Minibinder design against a Xanthomonas CDI immunity protein

This site mixes exposed aromatic and aliphatic side chains with charges of both signs, spread over strands, loops and a bit of helix. A binder has to cover the greasy parts while giving the neighbouring charges acceptable partners. The target is a CDI immunity protein domain-containing protein from Xanthomonas, possibly a single domain of it, and the binder has 89 residues. All structures and outcomes here come from model predictions, and none has been measured experimentally.

Target sequence: MDYLYGQPYDFSDKRWILKGYFDIIHSQGSLIEAASLLVKKWGFSTDGAYCRFPDENSLFEEDRFIGVEFCLDNFFTEDSVLIVSEREFFEFLAKSLEIYDRLHPSESAKVFPIIDQARIMQEISN

Starting binder: GFEIIELDVRPNGLVTRLGPPLQAFEVSDDDYEAKIRVHRRGGLLQVEVAVKDLNTGEEYSDSDIVYPEDHEFSEEDLEEIVDDAIEEL

Folding the sequences together gives this model.
Amino acid sequence: MDYLYGQPYDFSDKRWILKGYFDIIHSQGSLIEAASLLVKKWGFSTDGAYCRFPDENSLFEEDRFIGVEFCLDNFFTEDSVLIVSEREFFEFLAKSLEIYDRLHPSESAKVFPIIDQARIMQEISN
Amino acid sequence: GFEIIELDVRPNGLVTRLGPPLQAFEVSDDDYEAKIRVHRRGGLLQVEVAVKDLNTGEEYSDSDIVYPEDHEFSEEDLEEIVDDAIEEL
């Protein structure tokens, strides 16, 4: 199976966590399912890779963040957590799906509507 | 007594810093609001609890509560977890 981004990642750029998340989701065959939820701001997580949205009303202080949080559990360090803006999140979601479309052009009909929505959300988000 | 509502953890996007929980609960009465999240960690269950005193606004949380991995949480277990957390307020 091809990767969307592929290792080695540039670990000096914290955005490697985003690449790792989408590569994991893709390797499990879950990218389209995940993207259909993520574009609606619903979290999608699997064993070793988590994406979540804030809950300002949570009793747990760690849930009251701004942005979109990604975590790669298999590293078990603070360095495996990244919070990005919503604009950056939608940019990366769209980019990941564009790469997917190039790898799997027979699935373009499933993917293009999600890319379009992600790009719209990118343009209206902070 | 407490009102206990088990939350639907799927497909809800409920994900914590410990990953998606196996179970999650809201536990409340007129004076307190609490949430409990249960995670599998290695051969154990790790439980998070957070409570708030609705009269004072004081909050307390704990994430170091452990059970055997096959433990099933009764309403009595959940109430005890919340009562113990309330004592810390």
């Amino acid at each position: 199976m091809d990767y969307l981004y592929g290792q080695p990642y540039d670990f000096s750029d914290k955005r490697w966590i985003l690449k790792g998340y989408f590569d994991i989701i893709h390797s499990q065959g879950s990218l389209i399912e995940a993207a259909s939820l993520l574009v609606k701001k619903w979290g999608f997580s699997t064993d070793g890779a988590y994406c979540r949205f804030p809950d300002e009303n949570s009793l747990f202080e760690e849930d009251r963040f701004i942005g979109v949080e990604f975590c790669l559990d298999n590293f078990f360090t603070e360095d495996s957590v990244l919070i990005v803006s919503e604009r950056e999140f939608f940019e990366f979601l769209a980019k990941s799906l564009e790469i997917y479309d190039r790898l799997h052009p027979s699935e373009s009909a499933k993917v293009f509507p999600i890319i379009d929505q992600a790009r719209i959300m990118q343009e209206i988000s902070n | 007594g407490f009102e206990i509502i088990e939350l639907d953890v799927r497909p809800n996007g409920l994900v914590t810093r410990l990953g998606p929980p196996l179970q999650a609960f809201e536990v409340s009465d007129d004076d307190y609001e609490a949430k409990i999240r249960v995670h599998r960690r290695g051969g154990l269950l790790q439980v998070e609890v957070a409570v708030k005193d609705l009269n004072t606004g004081e909050e307390y949380s704990d994430s170091d509560i452990v059970y055997p991995e096959d433990h099933e949480f009764s309403e009595e277990d959940l109430e005890e977890i919340v009562d113990d957390a309330i004592e810390e307020l």

The starting binder uses a loop and the face of a sheet. In the loop, V15 rests against target Y50 and R52 and hydrogen-bonds to R52 through its backbone, R17 reaches target E62 and E69, and P20 lies against target S45. On the sheet, binder K35, R37, E48, A50 and K52 surround target L59 and F60. Binder R37 also forms salt bridges with target E62 and D63, as binder E59 does with target R64.

Edits always refer to binder residues. Each variant is built on and compared with the baseline, meaning the best design so far.

The first variant is R17L, which is predicted to hurt binding badly. In the baseline this loop arginine lies against target E62 and pairs with target E69, at the price of sitting near the positive target R52. With leucine, the binder has no reliable placement on the target. Leucine removes the like-charge pairing, but it is shorter and offers the two glutamates nothing, which probably matters more.

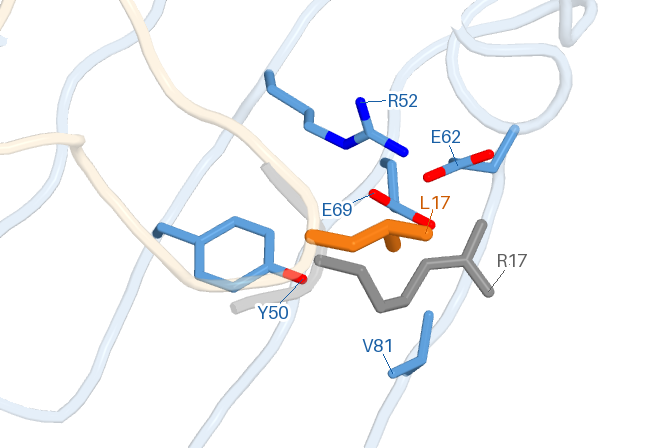
R17L near target Y50, R52, E62 and E69, with the old side chain gray, the new one orange and target residues blue, as in all the close-ups. Here and below, any dashes link polar atoms that lie close in one sampled model; some don't hold up in repeat predictions, and the text doesn't count them.

The binder with G13L and G19F is a far weaker predicted hit than the baseline. Both glycines are in the loop, where G13 grazes target G43 and G19 has no lasting contact. The variant does not settle into a dependable binding mode. Glycine permits backbone angles that other residues resist, so the loop may be distorted, though either edit could be responsible.

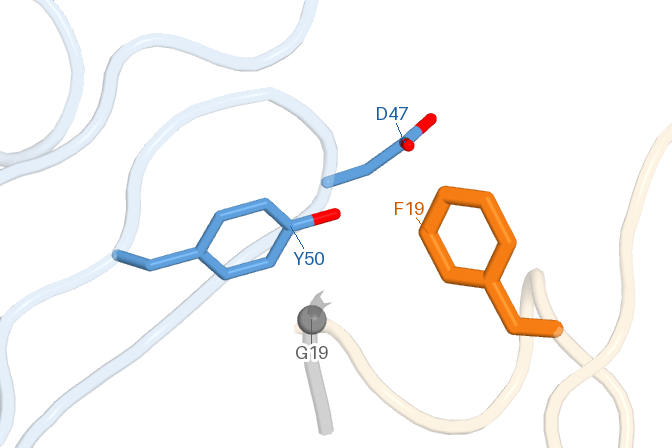
G19F near target D47 and Y50, with the variant laid onto the baseline pose.

In silico, the affinity of the A50Y variant falls steeply. Binder A50, on strand 4, sits directly against target L59 and F60, and with tyrosine there the complex becomes uncertain. The likely explanation is space: a methyl group lets those two hydrophobic side chains come close to the sheet, whereas a phenol ring would hold them off.

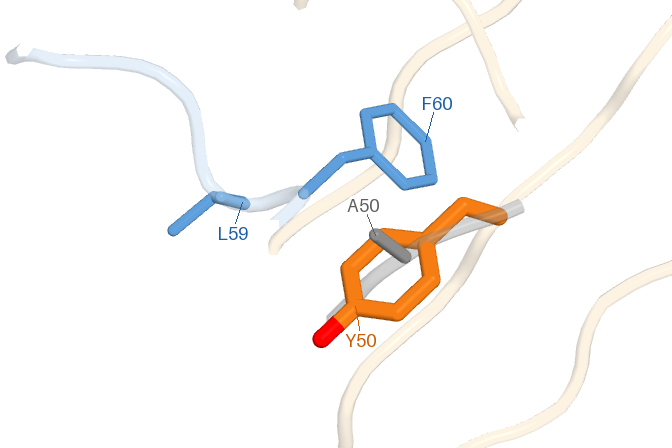
A50Y with target L59 and F60.

Combining R17L with R37K does great harm to predicted binding. The pair removes the loop arginine that meets target E69 and the strand 3 arginine that meets target F60, E62 and D63, and no convincing arrangement remains. R17L is already very damaging alone, so this says little about lysine at 37.

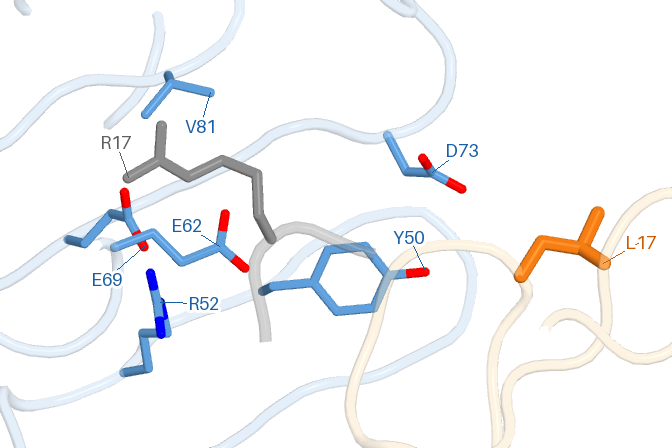
R17L near target R52, E62 and E69, with the double variant laid onto the baseline pose.

With G19A, the binder is a much weaker hit in the model. G19 has no steady target contact to lose, yet one added methyl group leaves the binder without a well-defined position. The contacts do not explain this. A need for glycine's backbone freedom, or a lack of room, would fit both this result and the earlier variant containing G19F.

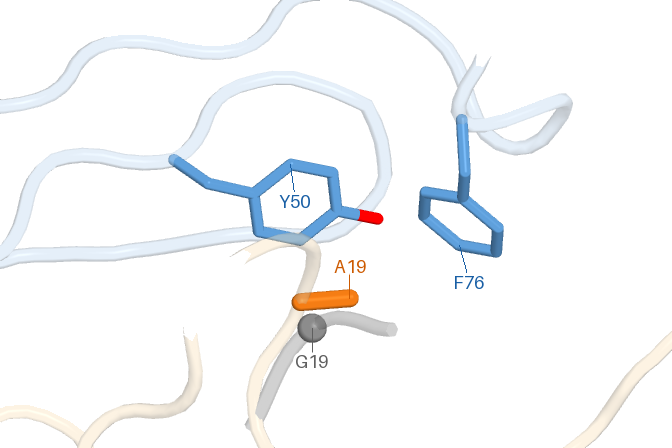
G19A near target Y50 and F76.

Computed affinity declines for the variant carrying G13K and H39Y. In the baseline, G13 only brushes target G43, and H39 on strand 3 makes no consistent contact. The variant's placement is unreliable, so no new interactions can be read from it. Replacing a loop glycine is again a possible cause, but its effect cannot be separated from that of the tyrosine.

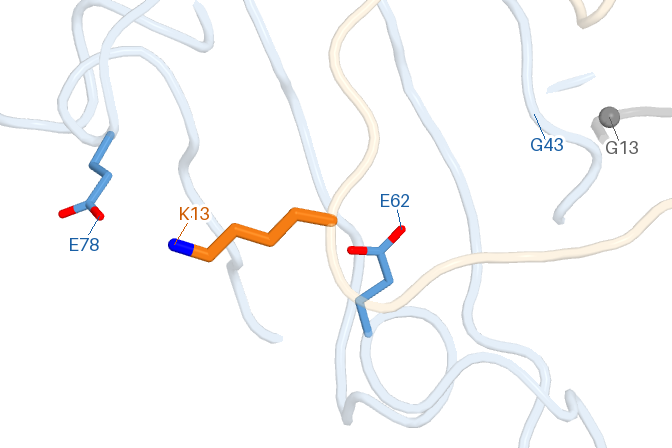
G13K near target G43, E62 and E78, with the variant laid onto the baseline pose.

R17E together with R37N is predicted to hurt binding severely. Both arginines face target carboxylates in the baseline, and without them no credible complex emerges. Glutamate at 17 could complement target R52, but it would also confront target E62 and E69. Asparagine at 37 is short and neutral, so it cannot replace the salt bridges.

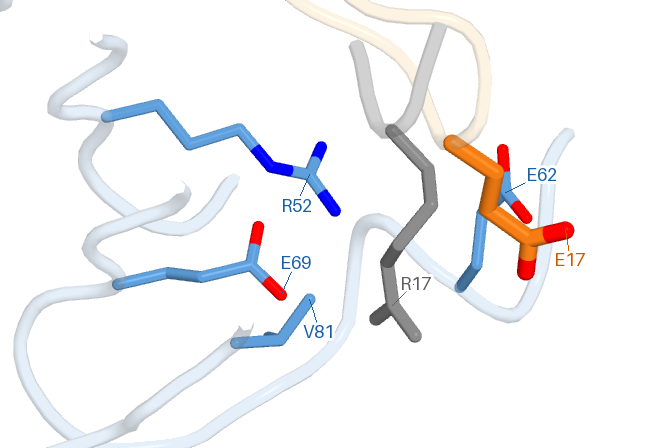
R17E near target R52, E62 and E69, with the variant laid onto the baseline pose.

The binder with R37K alone is a far weaker predicted hit. Lysine keeps the positive charge, but the model no longer places the binder with any assurance. Arginine's flat guanidinium group can lie against an aromatic ring while donating hydrogen bonds in several directions. That seems to suit the cluster of target F60, E62 and D63 better than lysine's single amino group does.

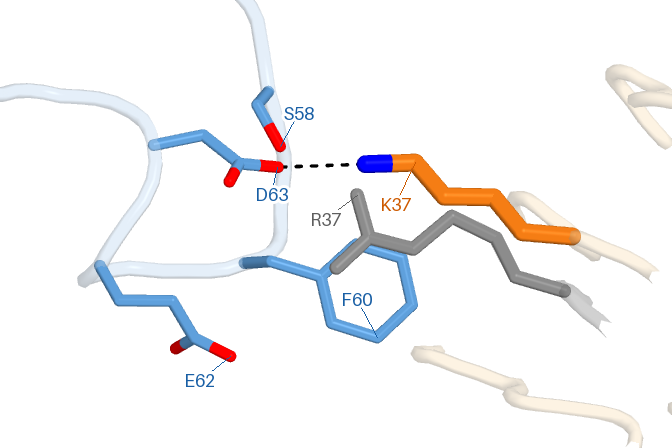
R37K with target S58, F60, E62 and D63.

In silico, affinity drops sharply with V15F and R37E. Binder V15 fits against target Y50 and R52 in the baseline, and the double variant has no trustworthy binding mode. Phenylalanine may be too large for that spot, while glutamate at 37 would face target E62 and D63 with the same charge. Since even lysine does poorly at 37, the charge reversal could be enough, and V15F cannot be judged separately.

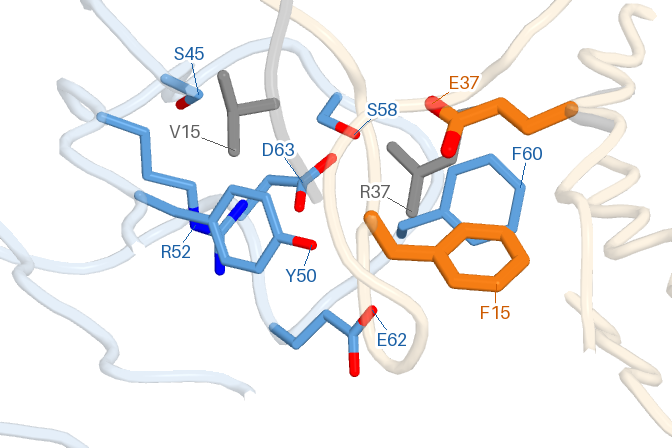
V15F and R37E near target Y50, R52, F60, E62 and D63, with the variant laid onto the baseline pose.

Pairing G13H with G19W hurts modelled binding greatly. Two loop glycines with little or no target contact become bulky rings, and the binder's position is left uncertain. As alanine at 19 is already very costly, tryptophan there could account for the loss without any contribution from G13H.

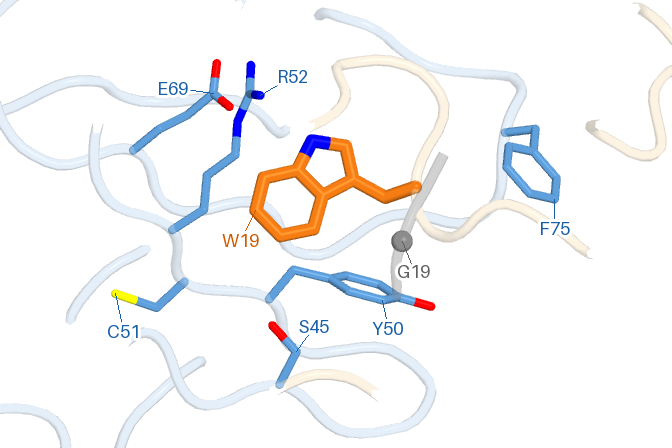
G19W near target S45, Y50, R52 and F75.

The binder with P11E and E69L is a stronger predicted hit than the baseline. Loop position 11 grazes target W42 both before and after, and binder position 69, also in a loop, has no steady contact as either residue. The gain appears nearby, where binder G13 forms a backbone-to-backbone hydrogen bond with target G43. Removing proline's ring may let the loop adjust, although neither edit is tested alone. Both are carried into the new baseline.

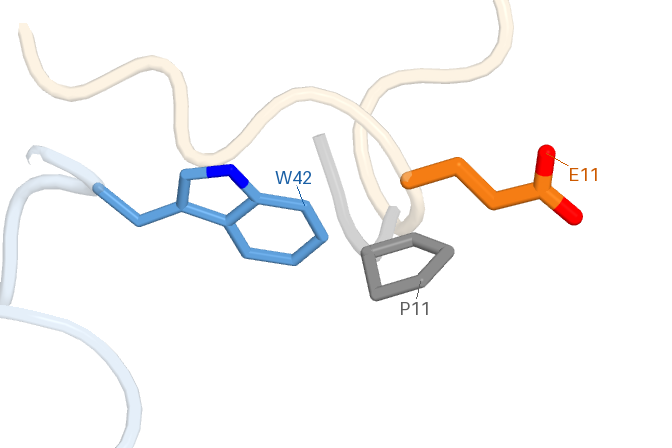
P11E beside target W42, with the previous binder laid onto the new pose.

In silico, the E33K variant's affinity improves on the baseline. On strand 3, the glutamate lies against target L59, whereas the lysine only skims it, so closer packing is not the reason. The target has several acidic residues near this loop, and swapping a negative charge for a positive one may help at longer range, though no new salt bridge appears. E33K is kept.

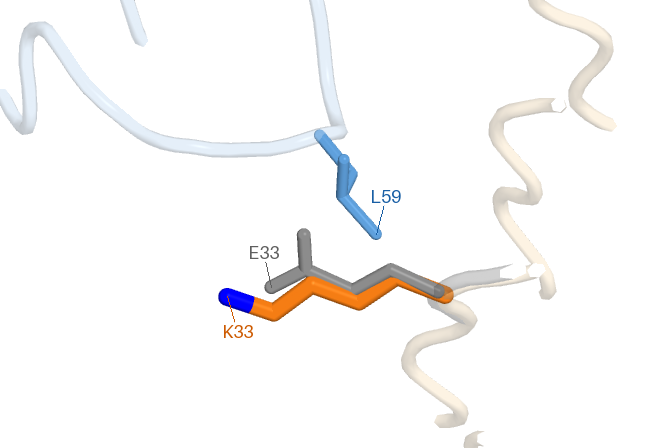
E33K beside target L59.

R10E with K35H neither helps nor hurts predicted binding appreciably. Loop position 10 stays in marginal contact with target W42. On strand 3, K35 lies against only target F60 in this baseline, while histidine reaches both L59 and F60. Elsewhere, binder V15 loses a contact with target F44. The gain and loss may offset each other, and neither edit is retained from this variant.

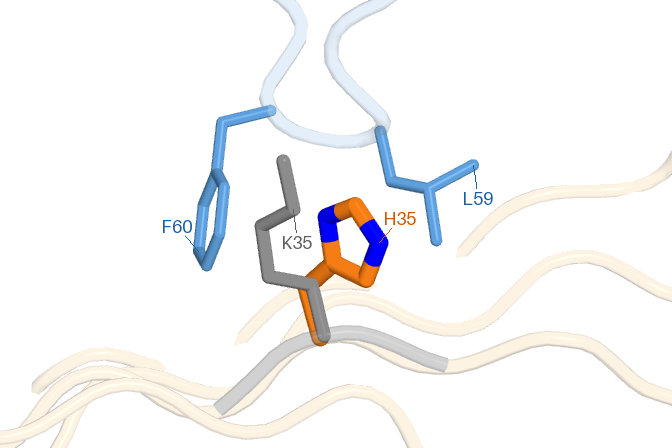
K35H with target L59 and F60, in the variant that also carries R10E.

The binder with E11D and E59W is a much weaker hit in the prediction. E11 barely reaches target W42, but binder E59 on strand 5 forms a salt bridge with target R64. The variant has no dependable placement. Trading that ion pair for a large neutral ring is the more obvious suspect, though the shorter side chain at 11 could also affect the loop.

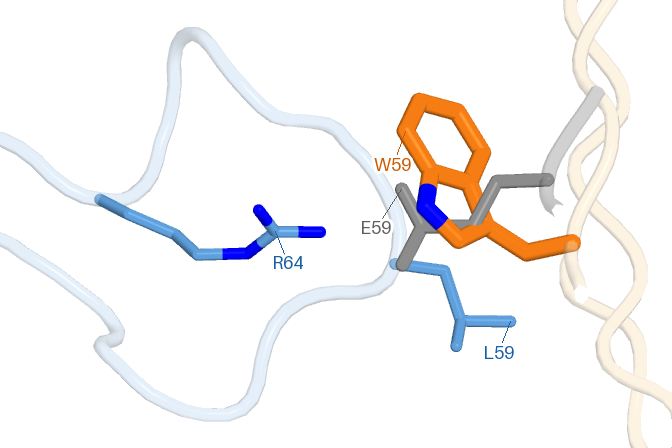
E59W near target L59 and R64.

Computed affinity rises for the variant with P20Q and K35H. Loop position 20 touches target S45 only lightly as either proline or glutamine. Histidine at 35 again covers both target L59 and F60, plausibly because a compact ring fits well against the hydrophobic pair. K35H brings no net gain alongside R10E, so the benefit here may come from P20Q or from the combination. Both edits join the baseline.

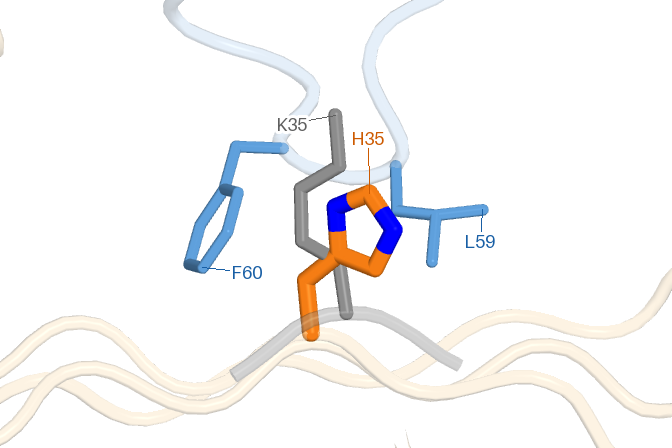
K35H with target L59 and F60, in the variant that also carries P20Q.

N12V with A34W leaves predicted binding about where it is. Valine at loop position 12 gives up a faint contact with target W42, and tryptophan at 34 on strand 3 only grazes target L59, as alanine does. The neighbours engage more: binder K33 settles against target L59, and binder H35 meets target S58 and hydrogen-bonds to the backbone of L59. These extra contacts bring no clear advantage, and the baseline is unchanged.

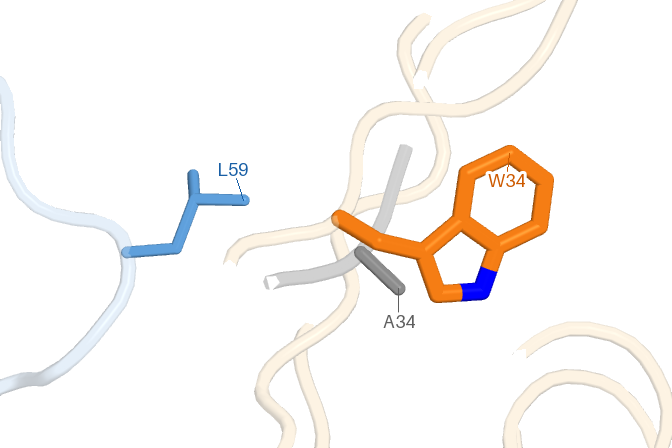
A34W near target L59.

The binder with R17H is a weaker predicted hit than the baseline. By this stage R17 lies against target Y50 and E62, still close to target R52, and no longer shows the salt bridge to E69. Histidine keeps the E62 contact and avoids the like charge, but loses Y50. As with leucine and glutamate, a shorter side chain without a dependable positive charge seems a poor match for this spot.

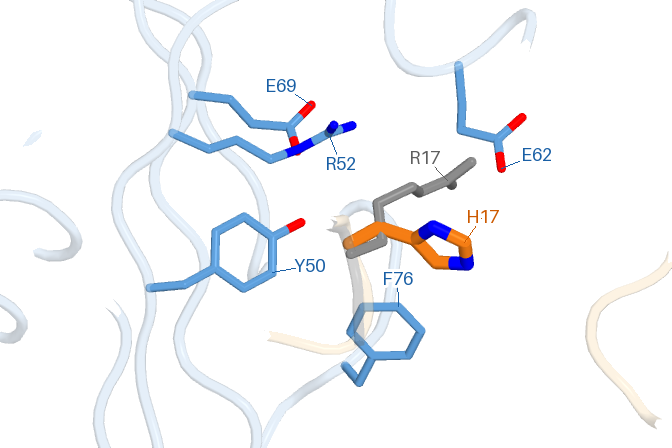
R17H near target Y50, R52, E62 and E69.

The best design carries P11E, P20Q, E33K, K35H and E69L. It is predicted to bind far better than the starting binder, and its interface is modelled with confidence.

Final binder: GFEIIELDVRENGLVTRLGQPLQAFEVSDDDYKAHIRVHRRGGLLQVEVAVKDLNTGEEYSDSDIVYPLDHEFSEEDLEEIVDDAIEEL

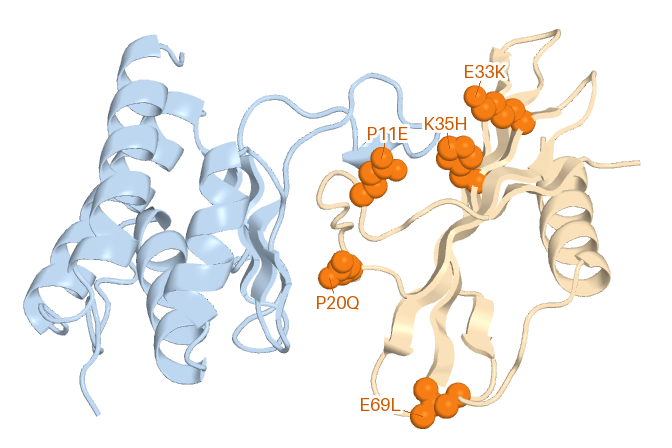
The whole final complex, with the target pale blue, the binder pale orange and the side chains that differ from the start shown as orange spheres.

For this target, the predictions favor a binder sheet that fits closely around target L59 and F60. That means a small residue at binder 50, with H35, E48 and K52 providing the surrounding contacts. Arginine is preferred at binder 37, where it lies against target F60 and pairs with D63, and lysine is no substitute. Lysine is preferred over glutamate at binder 33. An acid at binder 59, opposite target R64, appears worth keeping, although its removal is tested only alongside another edit.

In the binder loop, the predictions favor arginine at 17, against target Y50 and E62, despite the nearby target R52. The best design keeps a compact valine at 15, touching target G43, F44, S45, Y50 and R52, and a glycine at 13 whose backbone bonds to target G43, though neither is tested in isolation. Glycine is favored at 19 even without a steady contact. The changes to avoid are replacing either interface arginine, putting a large ring at 50, and adding side chains to these loop glycines, especially G19.